# Editing a minibinder against the ribonuclease P protein component

The target was the ribonuclease P protein component from the Terrabacteria group.

Target sequence: MLVLYIAPNELEGTRVGITVSRRVGNAVVRNRVRRRLREALRARFSHLSPGSDVLVVARPASAQATWAELNAALDTLLQRAGATQGV

Starting binder: PRIEVEYGGRTITFPFDDPKEELPPGFPNRIVFDDSDPPRRIRLVREGDEFRLIFDTPDGRMIFVFDRNGRFVRYEDQ

The two are predicted to dock like this:
Amino acid sequence: MLVLYIAPNELEGTRVGITVSRRVGNAVVRNRVRRRLREALRARFSHLSPGSDVLVVARPASAQATWAELNAALDTLLQRAGATQGV
Amino acid sequence: PRIEVEYGGRTITFPFDDPKEELPPGFPNRIVFDDSDPPRRIRLVREGDEFRLIFDTPDGRMIFVFDRNGRFVRYEDQ
Repeated sequence: MLVLYIAPNELEGTRVGITVSRRVGNAVVRNRVRRRLREALRARFSHLSPGSDVLVVARPASAQATWAELNAALDTLLQRAGATQGV
Repeated sequence: PRIEVEYGGRTITFPFDDPKEELPPGFPNRIVFDDSDPPRRIRLVREGDEFRLIFDTPDGRMIFVFDRNGRFVRYEDQ
């Protein structure tokens, strides 16, 4: 339901962007999905690797995801990308 | 330098056709899909001063556009 891209940047901090596919739905649906992803990413921001640009793209299936499914998908992406500096 | 695309716990390395050119410093190291919808085809295309990373997926075409410095410019889908 989600795609993550990550790249190094030349900055000290990490930047995060969110894009919602037009195929997700109308503007109301897309804005809802964007807000949910923003909250999920905000909760995880302090754990992201420093000096990275991160973009999350919401795919059509994200419109029907539960909050639990959305968070699990995001955790999977971040773990697989090595984008976290967990303990 | 290679672009790594990860799907279903597997990593696919996507090589460039021109070994003389390096990826710009800001170009993505990694693109990761969750387990639900794998890409069918992945292409990196240079068009003038832009790089277009194109994924053909079951729910449509995903295109990430980067400038000549490797900075994200825009996302497009089909």

All structures and binding changes here were predicted by computer, and none was measured.

## Glu6Ile

Glu6, in the binder's first strand, rested against the target's Arg80. With Glu6Ile in place, the starting design was predicted to be outperformed, and this variant became the parent. The isoleucine only grazed Arg80, so the contacts offered no clear explanation.

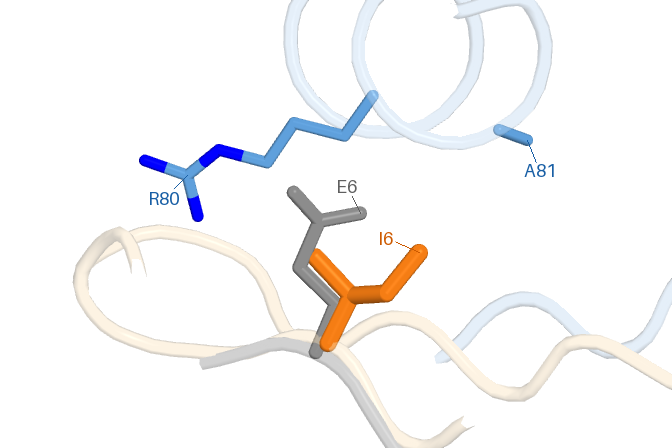
Glu6Ile beside the target's Arg80 and Ala81, with the old side chain gray, the new one orange and target residues blue. These views use one predicted model apiece and draw its polar contacts as dashes; only those that persist from model to model count as bonds in the text.

## Arg30Phe, Asp34Trp and Asp35Ser

Arg30, in the binder's third strand, paired its backbone with the target's Ile6 and hydrogen-bonded to Ala81. In the following loop, Asp34 bonded to the backbone of target Met1 and Leu2, and Asp35 formed a salt bridge with Arg80.

This variant was expected to bind less tightly than the parent. The strand pairing slipped by one residue, leaving Ser35 in Asp34's former place and Trp34 against target Val3 and Arg59. The polar side chains may have helped keep the strands aligned.

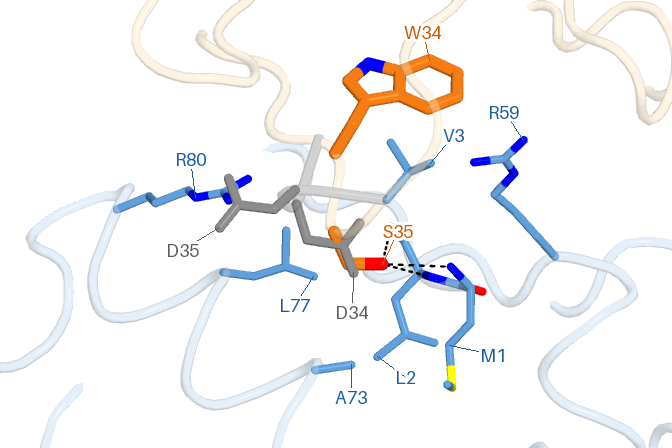
Asp34Trp and Asp35Ser near target Met1, Leu2, Val3, Arg59 and Arg80, with the old binder laid onto the new pose.

## Val32Phe, Asp35Tyr and Phe72Leu

Val32 paired with the target's Leu4 backbone and nestled against Leu77, Arg80 and Ala81 on a helix. The binder's Asp35 bridged to Arg80, and its Phe72 covered target Tyr5 and Leu55.

Predicted affinity turned out much lower. The binder shifted, pairing Phe32 with target Ile6, while Tyr35 moved to Val3 and Leu72 reached only Tyr5. A ring may have been too bulky for the valine's site, though the other edits could share the blame.

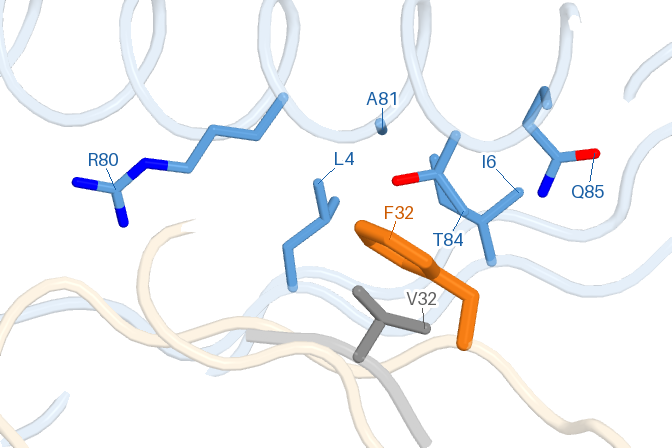
Val32Phe near target Leu4, Ile6, Arg80 and Ala81, with the old binder laid onto the new pose.

## Phe33Leu and Asp35Glu

Phe33 lay against the target's Val3 and Arg59, near the bridge from binder Asp35 to Arg80. The computed effect of these edits on binding was neutral, and the parent was kept.

Both new residues made only glancing contact, but the binder's Thr57 gained a hydrogen bond to target Arg59. That may have compensated, or the lost contacts may have contributed little.

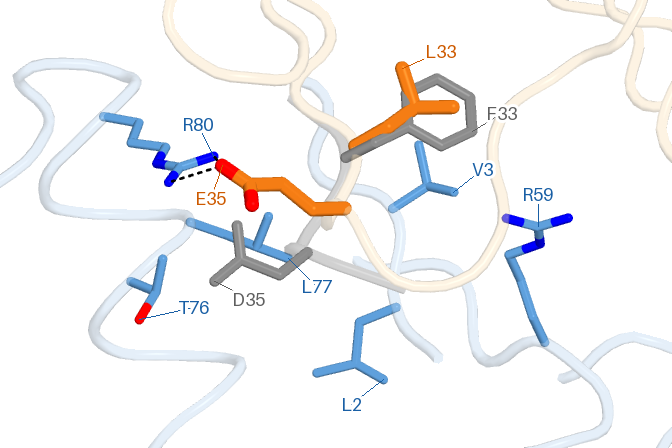
Phe33Leu and Asp35Glu near target Leu2, Val3, Arg59 and Arg80.

## Arg2Asn and Val32Trp

Arg2, in the binder's first strand, had no lasting target contact, whereas Val32 sat between the target's Leu4 strand and Arg80 helix. The model rated this pair a regression from the parent.

Asn2 also stayed clear of the target. Trp32 kept the backbone pairing but traded contact with target Leu77 for Leu4 and Ile6, and binder Arg30 lost its bond to Ala81. The large indole probably crowded the site.

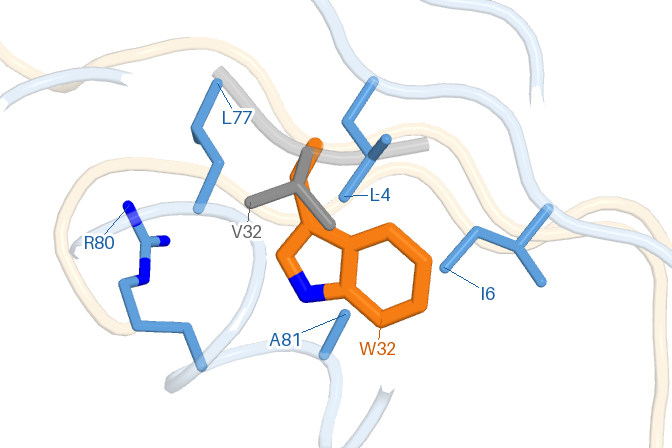
Val32Trp among target Leu4, Ile6, Leu77, Arg80 and Ala81.

## Asn29Gln and Arg71Glu

Asn29, in the third strand, hydrogen-bonded to the target's Tyr5 and touched Ala7. Arg71, in a binder loop, formed a salt bridge with target Glu10. The edited binder was predicted to match the parent, which stayed in place.

Glutamine, another amide, reproduced the asparagine's contacts. Glu71 lost the salt bridge, suggesting that this charge pair was dispensable.

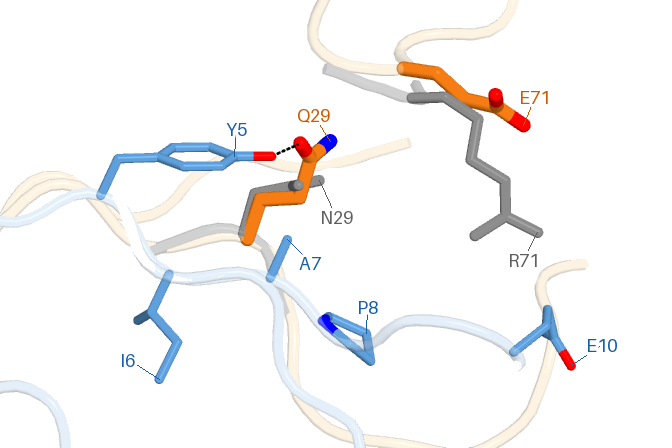
Asn29Gln and Arg71Glu near target Tyr5, Ala7 and Glu10.

## Tyr75Ser and Gln78Tyr

In the binder's last strand, Tyr75 lay over the target's Thr19 and Val57, and Gln78 bonded through its backbone to Arg23. This variant was expected to bind far less tightly than the parent.

Tyr78 kept the backbone bond, but Ser75 scarcely reached Thr19. Farther away, binder Phe27 and Asn29 let go of target Pro8 and Tyr5. Removing the ring from that patch of sheet was the likelier cause.

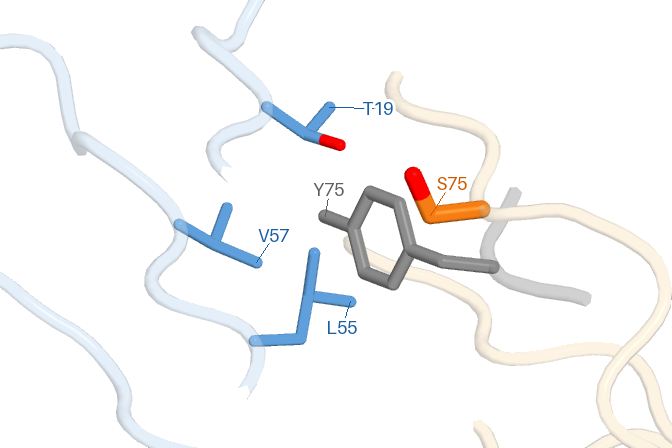
Tyr75Ser beside target Thr19, Leu55 and Val57.

## Asn29Tyr, Val32Ser and Asp77Glu

Asn29 bonded to the target's Tyr5, Val32 fitted against its Arg80 helix, and Asp77, in the last strand, hydrogen-bonded to its Ser21. Modelled affinity came out lower after these edits.

Tyr29 left target Tyr5 for Ala7 and Pro8. Ser32 kept its backbone pairing but touched only Leu77 on the helix, while Glu77 added a salt bridge to target Arg22. The lost Tyr5 bond may have mattered, although no edit was isolated.

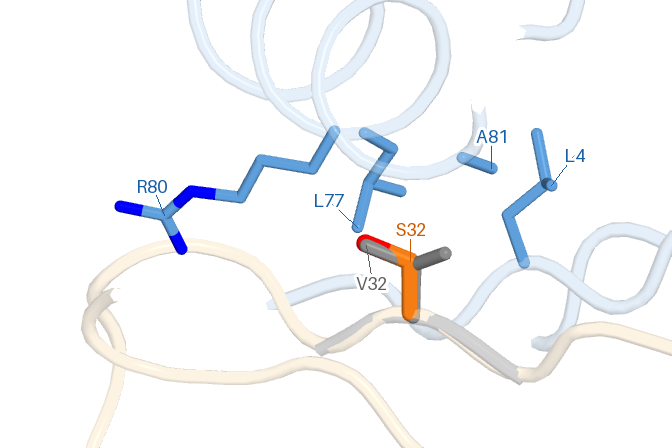
Val32Ser beside target Leu4, Leu77, Arg80 and Ala81.

## Arg30Ile, Val32Met and Tyr75Trp

Arg30 bonded to the target's Ala81 backbone, Val32 leaned on the same helix, and Tyr75 covered target Thr19 and Val57. The predicted effect on binding was unfavorable.

Met32 kept the valine's partners and Trp75 extended to target Ser21. Ile30 touched Ile6 and Thr84 but lost the Ala81 bond. The extra hydrophobic contact apparently did not make up for that loss or for the added bulk.

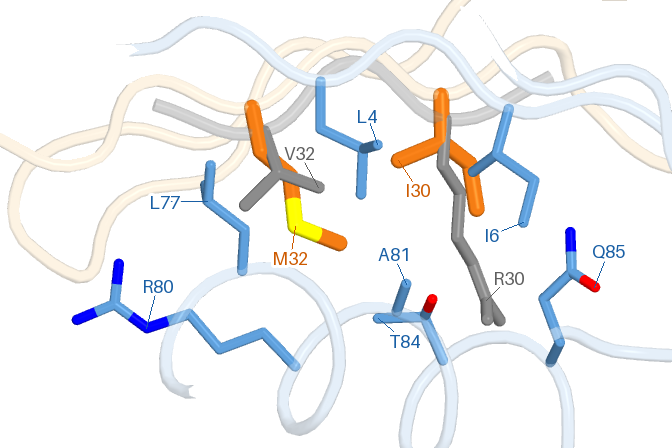
Val32Met and Arg30Ile near target Ile6, Leu77, Ala81 and Thr84.

## Asn29Lys, Asp34Glu and Phe72Leu

The binder's Asn29 and Phe72 both met target Tyr5, with Phe72 also reaching Leu55, while Asp34 held the backbone of Met1 and Leu2. The model scored this variant as a large step down from the parent.

The binder slid until Glu34 paired with target Leu4, Val32's former partner. Lys29 lost steady contact and Leu72 gave up Leu55. Disturbing both ends of the paired strand probably unsettled its alignment.

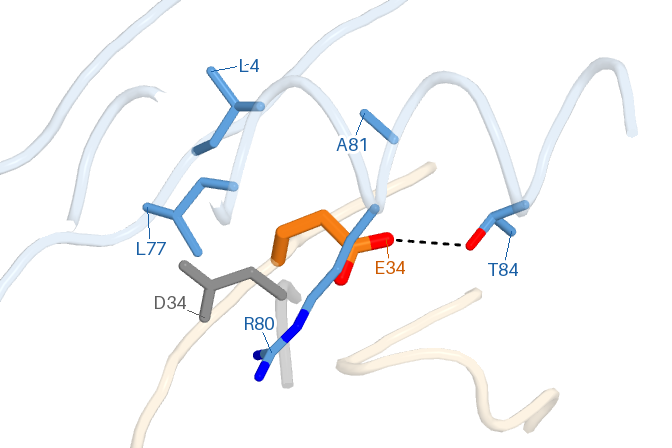
Asp34Glu near target Leu4, Leu77, Arg80 and Ala81, with the old binder laid onto the new pose.

## Glu4Val, Pro28Glu and Val32Ser

The binder's Glu4 had no steady partner, Pro28 brushed target Ile6, Ala7 and Pro8, and Val32 sat against the Arg80 helix. With these edits, the parent was predicted to be surpassed, and all were carried forward.

Val4 and Glu28 made no new contacts. Ser32 kept the valine's partners and added a hydrogen bond to the target's Leu77 backbone, a plausible source of the gain. That bond was absent from the earlier Ser32 variant, so the benefit may depend on the accompanying edits. Valine's preference for strands could also have helped the fold.

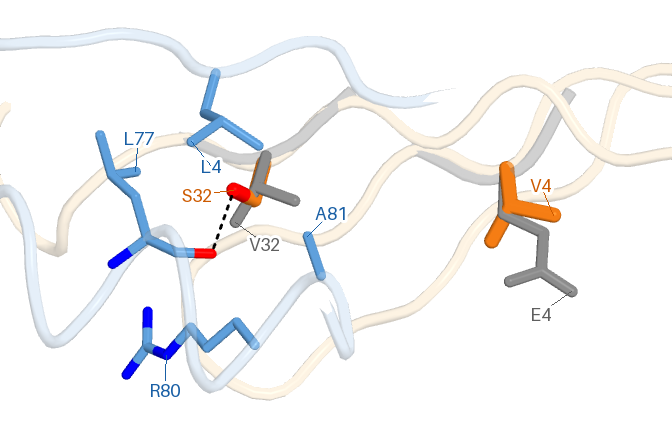
Val32Ser and Glu4Val, shown with target Leu4, Leu77, Arg80 and Ala81.

## Phe64Met and Arg71Tyr

Phe64, in the sixth strand, lightly touched the target's Val3, Tyr5 and Val57, and Arg71 bridged to its Glu10. This variant was expected to bind much more weakly than the parent.

Tyr71 made no steady contact, and both Met64 and the binder's Met62 fell away from target Val57. Since an earlier variant had tolerated losing the Glu10 bridge, suspicion fell on Phe64, whose ring may have supported the surrounding hydrophobic surface.

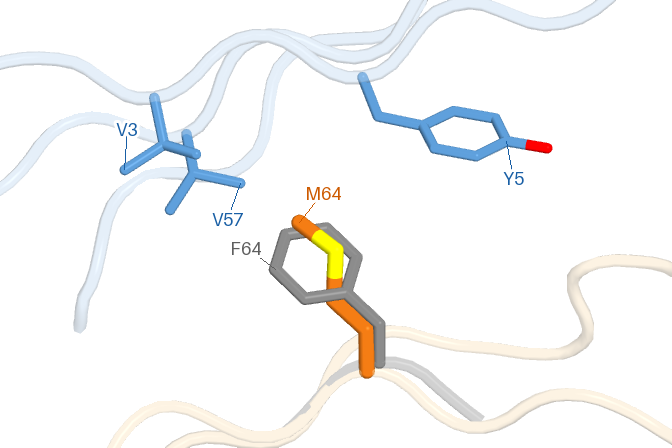
Phe64Met beside target Val3, Tyr5 and Val57.

## Glu28Leu, Arg30Ala and Phe33Ala

Along the third strand, Glu28 skimmed target Ile6 through Pro8, Arg30 bonded to Ala81, and Phe33 rested on Val3. Computed affinity dropped sharply.

Leu28 only brushed target Ala7. Ala30 kept its strand pairing but lost Ala81, and Ala33 still touched Val3. Binder Phe27 also lost Ala7 and Pro8, and Ser32 lost its Leu77 bond. Trimming large side chains probably loosened this whole stretch.

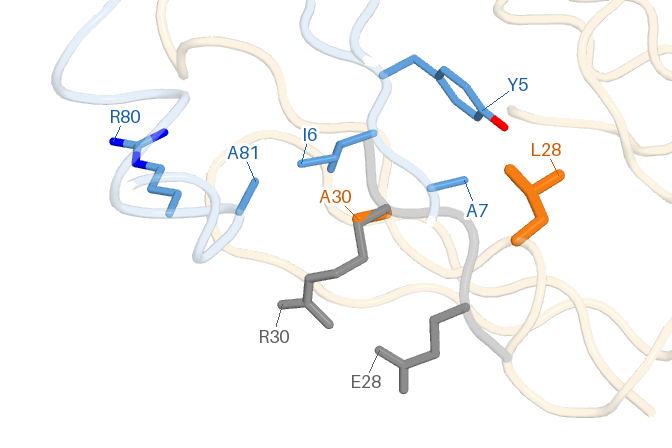
Arg30Ala and Glu28Leu near target Ile6, Ala7, Arg80 and Ala81.

## Glu28Arg, Asn29Tyr and Pro58Lys

Glu28 lay loosely by target Ile6 through Pro8, Asn29 bonded to Tyr5, and Pro58, in a binder loop, grazed Arg59. The prediction for binding was strongly unfavorable.

Arg28 remained peripheral and Lys58 found no partner. Tyr29 touched target Tyr5 and Ala7 without the hydrogen bond, and binder Phe27 lost Ala7 and Pro8. Those losses may explain the drop, as may adding positive charge against an arginine-rich target.

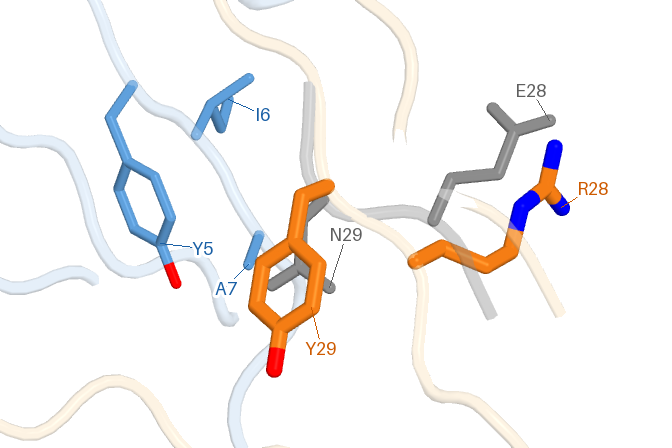
Asn29Tyr and Glu28Arg beside target Tyr5, Ile6 and Ala7.

## Phe27Tyr and Asp77Glu

Phe27, in the loop before the third strand, lay against the target's Ala7 and Pro8, while Asp77 bonded to its Ser21. The model rated this pair an improvement, and it became the parent.

Tyr27 kept the ring contacts and added a hydrogen bond to the Pro8 backbone. The longer Glu77 kept Ser21 and reached target Arg23 for a salt bridge. Either could have helped, though Glu77 had not rescued the earlier variant that carried it.

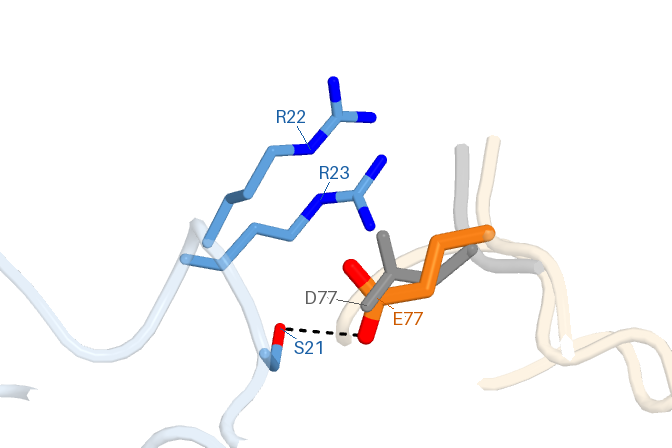
Asp77Glu beside target Ser21, Arg22 and Arg23.

## Tyr27Val

Tyr27 covered the target's Ala7 and Pro8 and bonded to the Pro8 backbone. After this edit, the parent was predicted to remain the better binder.

Val27 made no steady target contact. As the only edit, it gave direct support for the value of tyrosine here: valine was probably too short to reach the proline, and it had no hydroxyl.

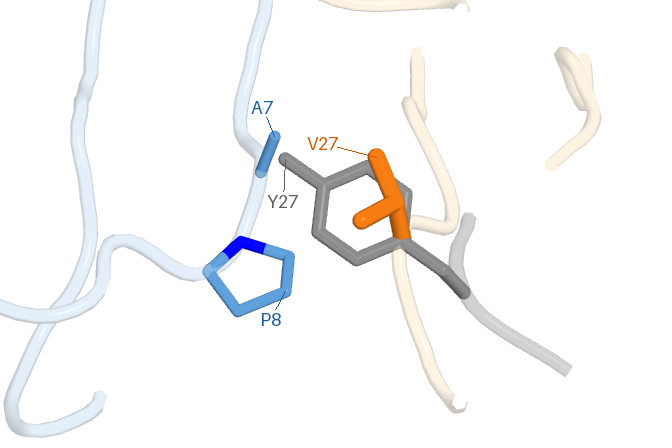
Tyr27Val beside target Ala7 and Pro8.

## Phe33Trp and Glu77Trp

The binder's Phe33 rested on target Val3, and its Glu77 engaged Ser21 and Arg23. This variant was expected to bind far less tightly than the parent.

Trp33 kept Val3 and added target Arg59, but Trp77 merely brushed Arg22, and binder Tyr27 lost its Pro8 bond. Removing an acid from beside the target's arginines was a likely cause, though Trp33 may have contributed.

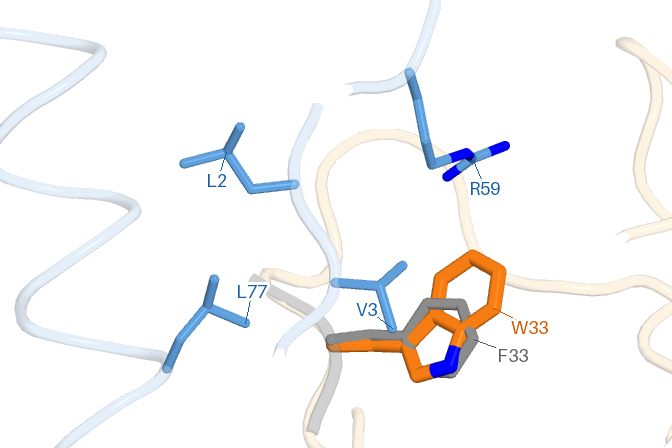
Phe33Trp near target Leu2, Val3, Arg59 and Leu77.

## What the target wants from a binder

The best design combined Glu4Val, Glu6Ile, Phe27Tyr, Pro28Glu, Val32Ser and Asp77Glu. It was predicted to bind far better than the starting design, with a confidently modelled interface.

Final binder: PRIVVIYGGRTITFPFDDPKEELPPGYENRISFDDSDPPRRIRLVREGDEFRLIFDTPDGRMIFVFDRNGRFVRYEEQ

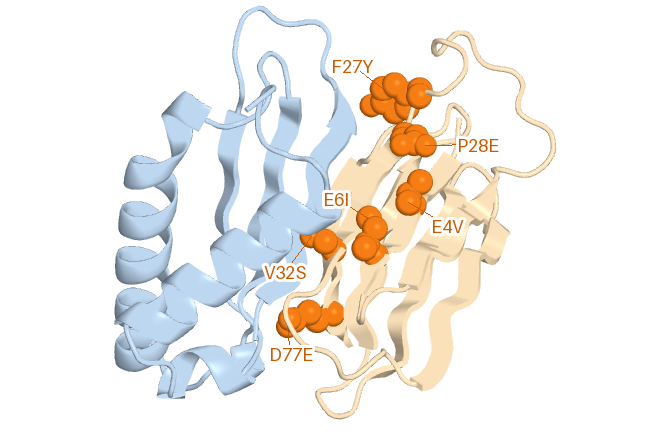
The final complex, with the target pale blue, the binder pale orange and side chains changed from the start as orange spheres.

The predictions favored a binder strand paired with the target's first strand, with position 30 opposite Ile6 and position 32 opposite Leu4. Along it, they favored an amide at 29 for target Tyr5, arginine at 30 for the Ala81 backbone, a small side chain at 32 against the helix, and aspartate at 34 for Met1 and Leu2. Just before the strand, tyrosine at 27 suited target Pro8.

Over the target's sheet, the preferred designs kept the binder's hydrophobic Met62, Phe64, Phe72 and Tyr75 facing Val3, Tyr5, Leu55, Val57 and Thr19. They also placed acids at 59 and 77 beside target Arg59 and Arg23. Binder positions 35 and 71 appeared able to give up their salt bridges.

The predictions disfavored bulk at 32, shrinking the rings at 27, 64, 72 or 75, removing the acid at 77, and any combination that shifted the strand pairing. Most of these preferences came from grouped edits, so they are less certain for any single residue.